# Interface substitutions in a nanobody designed against an Oxalobacteraceae histidine kinase

Target, a histidine kinase from Oxalobacteraceae: MRKMKSLFAMLGLMAVFSCATAADRGSADDAVALVKKGISLMQKSGKDNLIQEVNGKNPQVLDRDLYLSVWDLKANVLAHGANARMVGKDIIDLKDADGKAFMKEIVTKAASSNSGWVDYKWVDPISKEIQPKSAYFEKVNDTIVSSGYYKAK

Starting nanobody, numbered sequentially along the chain: QVQLQESGGGLVQAGGSLRLSCAASGRTVLAYDVGWFRQAPGKEREFVAAIDAMSSFTNYADSVKGRFTISRDNAKNTVYLQMNSLKPEDTAVYYCAARSWDGPEGEYDYWGQGTQVTVSS

The predicted pose of the binder on its target:
């Protein structure tokens, strides 16, 4: 009885644990690493090159479910690794699914601390559903570079 | 998959108003770009209006600007098309359609069955 319950629980947990979740999802550390890679590319080859790489979905600026967003200090979208239709929009007043004005928070924190974390809900590129996301952002000169990991199970 | 059902069509006199509803099920409508399209007999289907996923940005065909308004109610999982100052040329079957937030440009993958709008002169 104990071994059979453990076997069923172990098979269930192993199936959930070993499924695509770990292989398909980036962590908090992976999000920071992707942002720093984007900043390094920007410093090496210029802002326009980073924008082109991100908007073109070049694999060097993607990592599994992680993508970059690039904004100016007024929250205009310069690049978006998941949805090119975001590019060119002024999103300072945008609210997530819970009504959170997350771009105002990012711009404010970037001005005072240059980098940080913000939580909001956004469309998950794997599930195509709205999921909680924790995003790391970093300001360099007049540009904010961000990536977030999805807290989907 | 998201499923879409239009309602609110009918017969109306020129100059009148109608509000069409596009009720979504299966998925939250907020995660999709949603558009209204229309097709009159013998004509090609044409774009009317769209509202972007996650954002409030809207877009309208020139022929309806200032007369039609698209909106979204997340609590009811529904997109609306308010049609004012209706003209006989607005007579058509109206379809709502959705595409994934990160889907290819120019293609809508999910379509409703349509609702008839008839504007009498």
């Amino acid at each position: 009885m104990r071994k059979m319950k453990s076997l069923f629980a172990m098979l269930g947990l192993m199936a959930v644990f070993s499924c695509a979740t770990a292989a398909d999802r980036g962590s908090a550390d992976d999000a920071v690493a992707l942002v720093k890679k984007g900043i390094s590319l920007m410093q090496k080859s210029g802002k326009d090159n980073l924008i082109q790489e991100v908007n073109g979905k070049n694999p060097q600026v993607l990592d599994r479910d992680l993508y970059l967003s690039v904004w100016d200090l007024k929250a205009n979208v310069l690049a978006h690794g998941a949805n090119a239709r975001m590019v060119g929009k002024d999103i300072i007043d945008l609210k997530d699914a819970d009504g959170k004005a997350f771009m105002k928070e990012i711009v404010t924190k970037a001005a005072s601390s240059n980098s940080g974390w913000v939580d909001y809900k956004w469309v998950d590129p794997i599930s195509k559903e709205i999921q909680p996301k924790s995003a790391y952002f970093e300001k360099v000169n007049d540009t904010i570079v961000s990536s977030g990991y999805y807290k989907a199970k | 998959q998201v499923q879409l059902q239009e309602s609110g069509g009918g017969l109306v006199q020129a100059g009148g108003s109608l509000r069409l509803s596009c009720a979504a099920s299966g998925r939250t409508v907020l995660a999709y770009d949603v558009g209204w399209f229309r097709q009159a007999p013998g004509k090609e289907r044409e774009f009317v209006a769209a509202i972007d996923a996650m954002s409030s940005f809207t877009n309208y065909a020139d022929s309806v600007k200032g007369r039609f308004t698209i909106s979204r109610d997340n609590a009811k999982n529904t997109v609306y098309l308010q049609m004012n100052s209706l003209k006989p040329e607005d007579t058509a079957v109206y379809y709502c359609a959705a595409r994934s937030w990160d889907g290819p440009e120019g293609e809508y993958d999910y379509w409703g069955q349509g609702t008839q709008v008839t504007v009498s002169s």

All structures and binding outcomes described here are computed rather than measured.

## Contacts across the three CDR loops

The F57H+P104S variant is predicted to bind the target far worse than the parent sequence, which is initially the starting nanobody. In the parent, F57 of CDR2 rests against target K89, while P104 of CDR3 only grazes target R85. The variant cannot be placed reliably on the target, so its contacts are unknown. A more polar ring at 57 or a more flexible CDR3 could be responsible.

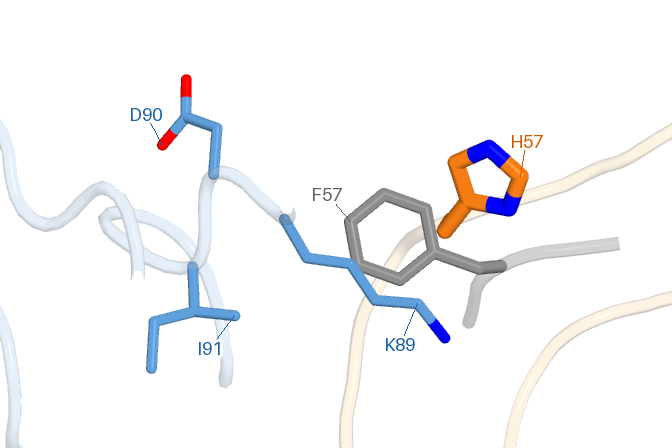
Binder substitution F57H near target K89, D90 and I91, with the old side chain in gray, the new one in orange and target residues in blue. Dashes in these pictures mark polar contacts in a single prediction; some don't hold up in repeat predictions, and the text doesn't count them.

In terms of predicted binding, L30F+D52N is a large step backward from the parent sequence. Binder L30, in CDR1, lies against target A97 and I130, and binder D52, in CDR2, forms a salt bridge with target K89. The substitutions add a rigid ring and remove a charge, but no dependable complex emerges to show which matters.

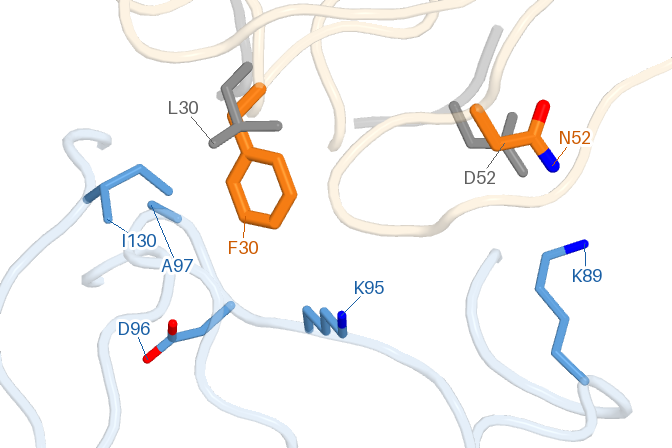
Binder substitutions L30F+D52N with target K89, A97 and I130.

The next variant modeled is L30R+S55F, and it appears to impair binding severely. It puts a charge at the nonpolar contact between binder L30 and target A97 and I130, and enlarges a CDR2 serine that only brushes target K89 and L94. Either change might fit poorly, although the bound arrangement is too uncertain to tell.

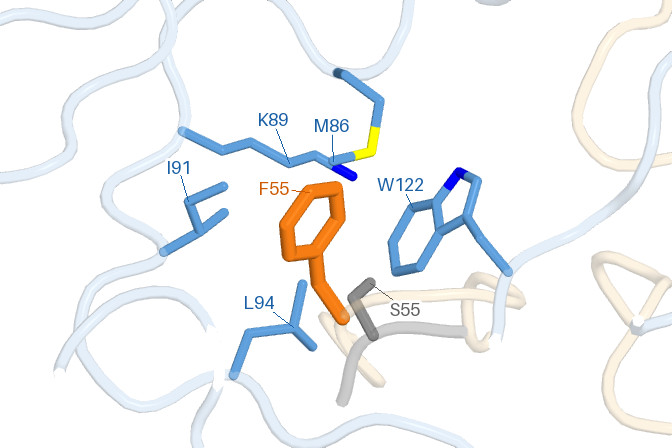
Binder substitution S55F, overlaid on the parent's pose, near target K89, I91 and L94.

Compared with the parent sequence, M54Q+W101L is predicted to bind much more weakly. Binder M54, in CDR2, contacts target W122, V123 and I130. Binder W101, in CDR3, sits against target H80, A82, N83, W122 and V123 and makes backbone hydrogen bonds to N83 and R85. The variant has no well-defined binding mode, plausibly because a polar glutamine and a smaller leucine together fill this shared surface poorly. The starting nanobody remains the parent.

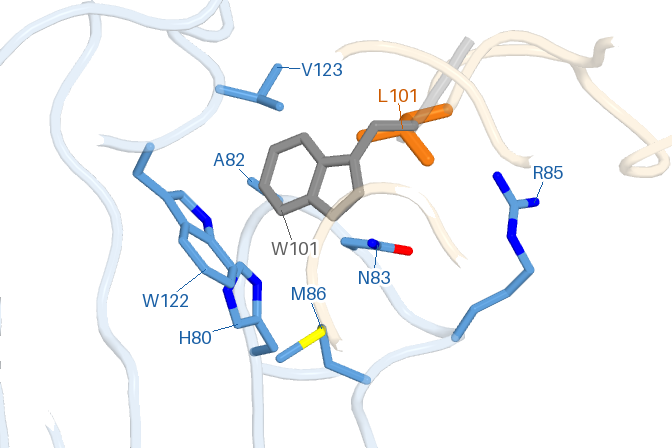
Binder substitution W101L among target H80, A82, N83, W122 and V123.

The D52M variant is predicted to bind the target better. Binder position 52 gives up its salt bridge with target K89 and instead packs against target R85 and M86. Elsewhere, binder F57 gains contact with target I91, while binder T28 and D102 lose their packing against target I130 and K128, respectively. A flexible, nonpolar side chain seems to be worth more here than the ion pair. D52M is carried forward.

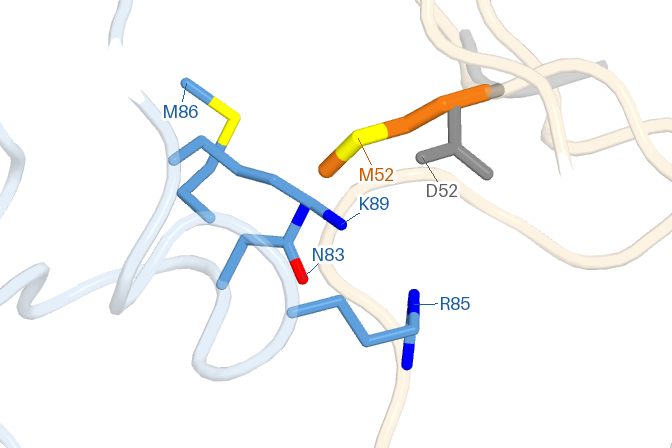
Binder substitution D52M beside target R85, M86 and K89.

## The surface around target R85 and V123

In terms of predicted binding, S100W+D102S in CDR3 is an improvement over the parent sequence. Binder W100 keeps the serine's backbone hydrogen bond to target R85 and adds packing against target V123 and K128. Binder position 102 loses its packing against target A82 and its salt bridge with K128, leaving only glancing contact with A82, N83 and R85. The new indole surface probably outweighs those losses, though the two substitutions are not tested separately. Both enter the parent.

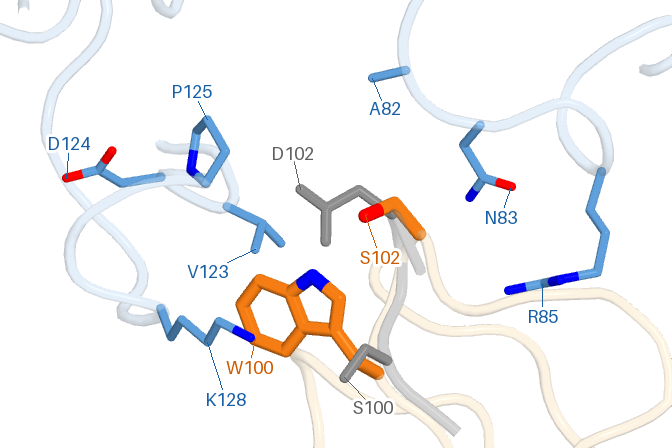
Binder substitutions S100W+D102S with target A82, R85, V123 and K128.

What is modeled next is D33N in CDR1, and it appears to impair binding. Binder D33 forms a salt bridge with target R85, whereas the similarly sized but neutral asparagine makes only marginal contact. Binder W100 also loses its backbone hydrogen bond to that arginine, and binder A31 its packing against target V123. New contacts from binder S102 to target N83 and from binder P104 to target R85 apparently do not compensate, and D33 is retained.

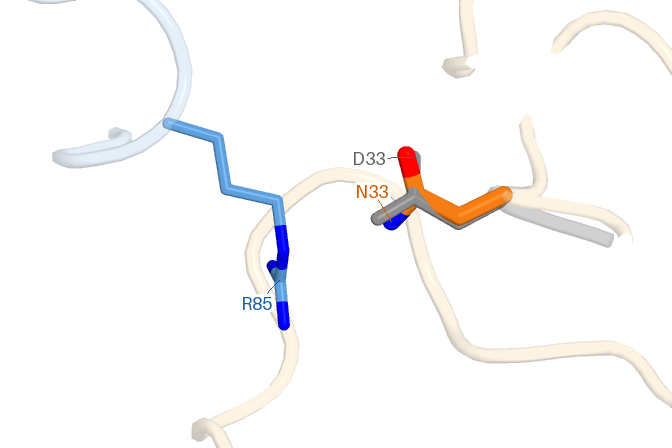
Binder substitution D33N beside target R85.

Set against the parent sequence, G103L+E105Q in CDR3 is predicted to bind more weakly. Binder position 103 keeps its backbone hydrogen bond to target R85, but the leucine adds no packing. Binder E105 both packs and pairs its charge with that arginine, while Q105 has no persistent target contact. This disengagement may explain the decline, although a cost from replacing the glycine cannot be excluded. Neither substitution is kept.

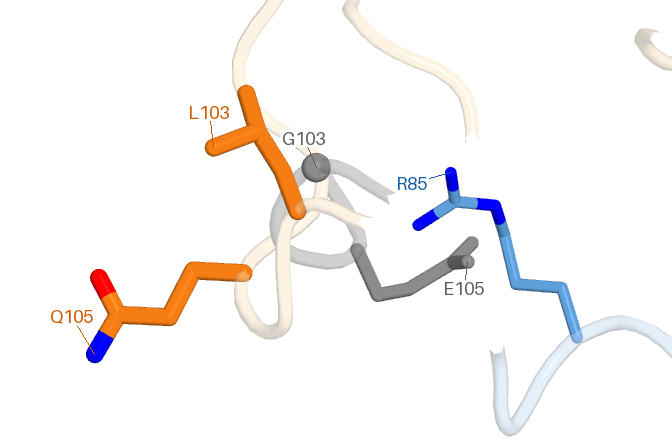
Binder substitutions G103L+E105Q near target R85.

The L30M+S102Y variant is predicted to bind the target better. Binder M30 contacts target A97 and I130, as the leucine did. Binder Y102 replaces a barely engaged serine with a ring that lies against target Y67, A82, V123 and P125, and it hydrogen bonds to the V123 backbone. Binder W100 and W101 also gain contact with target P125 and M86, respectively. These contacts suggest a role for the tyrosine, but this variant cannot separate it from the methionine. Both are carried forward.

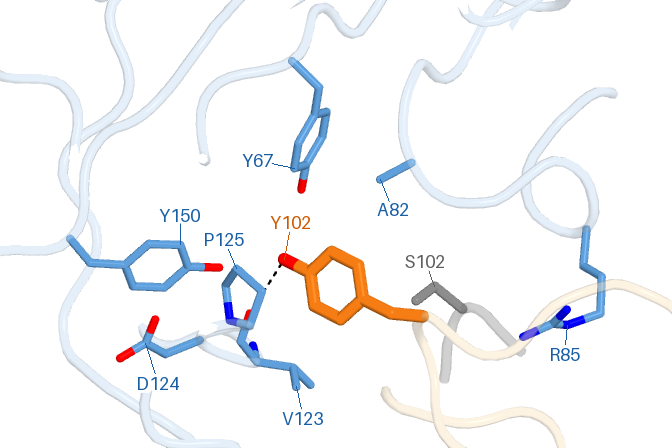
Binder substitution S102Y among target Y67, A82, V123 and P125.

## The CDR3 loop

For predicted binding, R99S+W100L is a large step backward from the parent sequence. Binder R99 packs against target R85 despite their like charges, and serine scarcely reaches it. Binder L100 preserves the backbone hydrogen bond to target R85 but loses the tryptophan's packing against V123, P125 and K128. The salt bridge from binder E105 to target R85 also disappears. The lost packing probably outweighs both the relief of charge repulsion and new contacts from binder A31 and Y102 to target I130 and K128. The parent is unchanged.

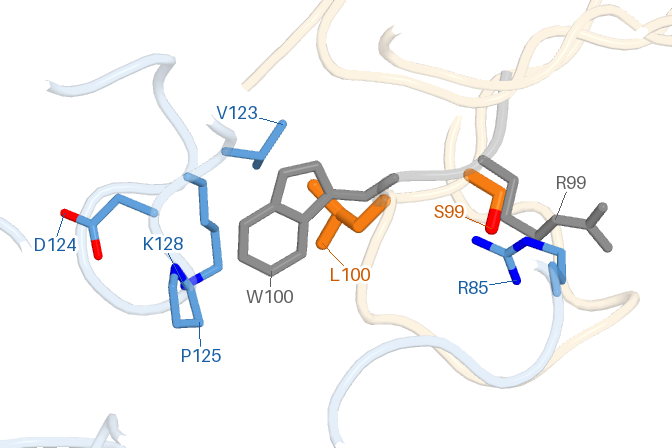
Binder substitutions R99S+W100L with target R85, V123, P125 and K128.

Modeled on its own, Y102L appears to impair binding. Leucine still contacts target A82 and P125 and adds N83, but it loses Y67, V123 and the hydrogen bond to the V123 backbone. Binder W101 also loses contact with target M86. This single substitution shows that the predictions prefer tyrosine to leucine here, probably for its longer reach, flat ring and hydroxyl group. Y102 stays.

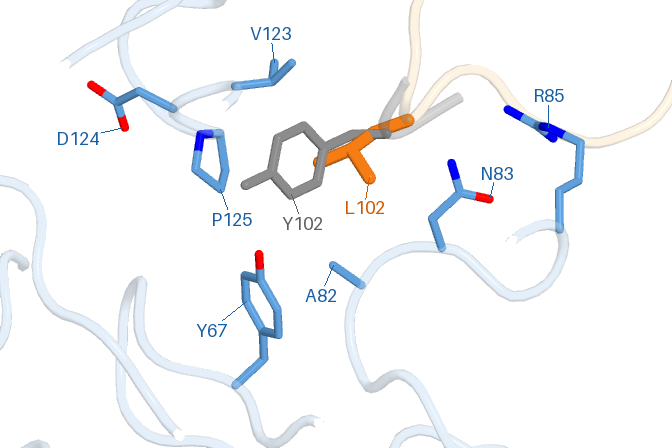
Binder substitution Y102L among target Y67, A82, N83, V123 and P125.

Relative to the parent sequence, R99P+G103P is predicted to bind much more weakly. Binder P99 has no sustained target contact, and P103 loses the glycine's backbone hydrogen bond to target R85. The nanobody shifts on the target, gaining some packing through CDR1 while its W100 loses the hydrogen bond to target R85 and contact with V123 and P125. Proline restricts the backbone and lacks an amide hydrogen, so the pair may distort CDR3. Neither is adopted.

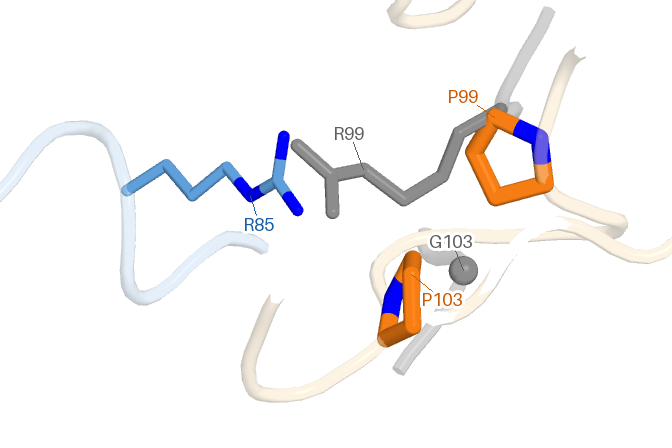
Binder substitutions R99P+G103P near target R85.

## Side-chain and backbone partners of target R85

The D33N variant, now made in the parent containing M30 and Y102, is predicted to bind the target far worse. The salt bridge with target R85 again gives way to marginal contact, and a new hydrogen bond from binder T28 to target E129 does not offset it. No other contact is lost this time, which points more directly to the missing negative charge. D33 is kept.

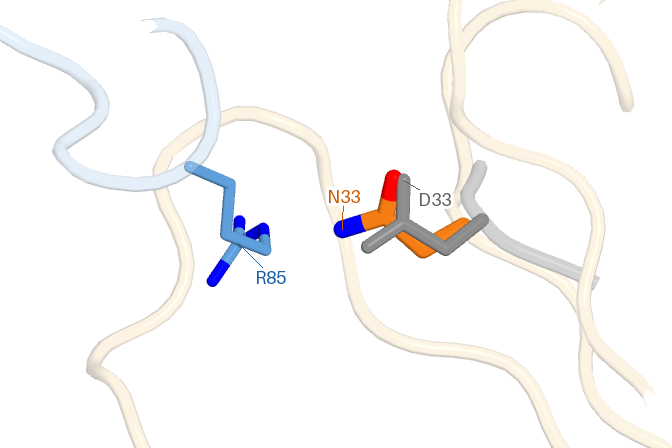
Binder substitution D33N with target R85.

In terms of predicted binding, D33S is also a large step backward from the parent sequence. The short, neutral serine loses the salt bridge with target R85 and makes no lasting contact in its place. Together with the asparagine variants, this suggests that polarity alone is insufficient at binder position 33. The parent keeps its aspartate.

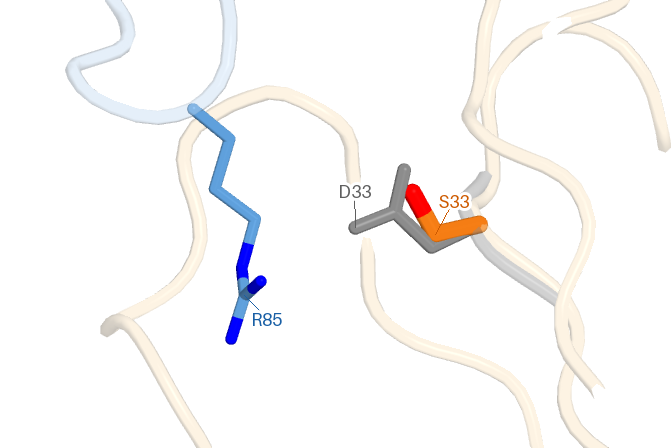
Binder substitution D33S beside target R85.

What is modeled in this case is G103Q, and it appears to leave binding essentially unaffected. Binder Q103 retains the backbone hydrogen bond to target R85, so that bond does not require glycine. Binder E105 loses its salt bridge with the same arginine at no evident net cost, which suggests that this ion pair matters less than the one from binder D33. Its loss alone may therefore not explain the G103L+E105Q result. G103Q is not carried forward.

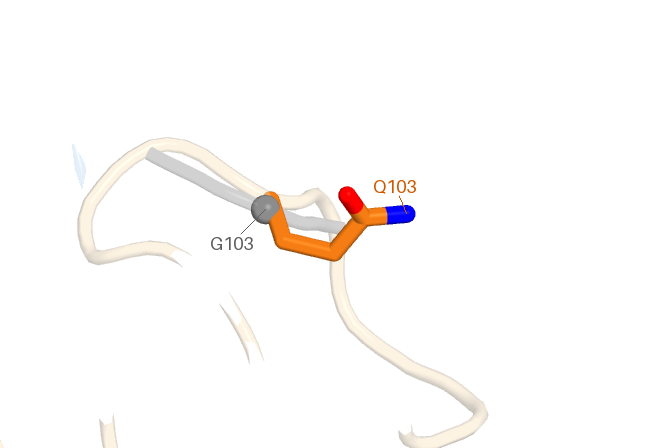
Binder substitution G103Q, with no target residue near enough to be drawn.

## The interface as a whole

The best design carries L30M+D52M+S100W+D102Y relative to the starting nanobody. It is predicted to bind far better than the start, and its interface is modeled with confidence.

Final sequence: QVQLQESGGGLVQAGGSLRLSCAASGRTVMAYDVGWFRQAPGKEREFVAAIMAMSSFTNYADSVKGRFTISRDNAKNTVYLQMNSLKPEDTAVYYCAARWWYGPEGEYDYWGQGTQVTVSS

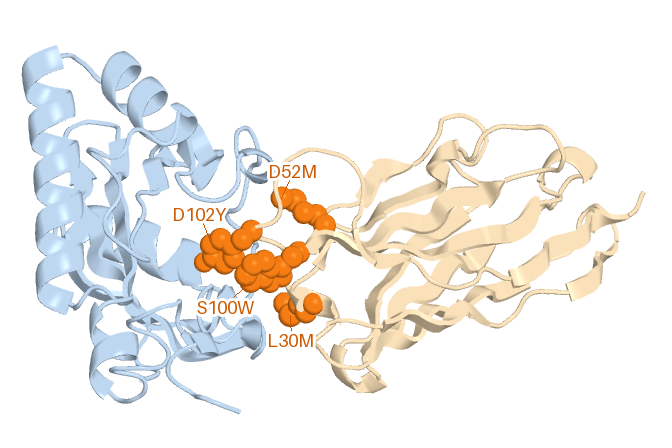
The whole final complex, with the target in pale blue, the binder in pale orange and side chains that differ from the start as orange spheres.

The predictions favor a binder that presents large aromatic side chains from CDR3. Binder W100 covers target V123, P125 and K128, binder W101 spans a patch that includes target H80, M86 and W122, and binder Y102 combines packing with a hydrogen bond to the target V123 backbone. Nonpolar side chains complete this surface, with methionine preferred to aspartate at binder position 52, against target R85 and M86. Binder M30, M54 and F57 also supply packing, although none is tested alone.

The predictions also favor surrounding target R85 with a negative charge at binder position 33 and backbone hydrogen bonds from positions 100, 101 and 103. Position 103 tolerates glutamine, and the salt bridge from binder E105 appears less important. The clearest changes to avoid are neutralizing D33 and replacing Y102 with leucine. Paired substitutions further caution against leucine in place of either CDR3 tryptophan, proline at 99 and 103, and polar or charged residues at the nonpolar contacts made by positions 30, 54 and 57.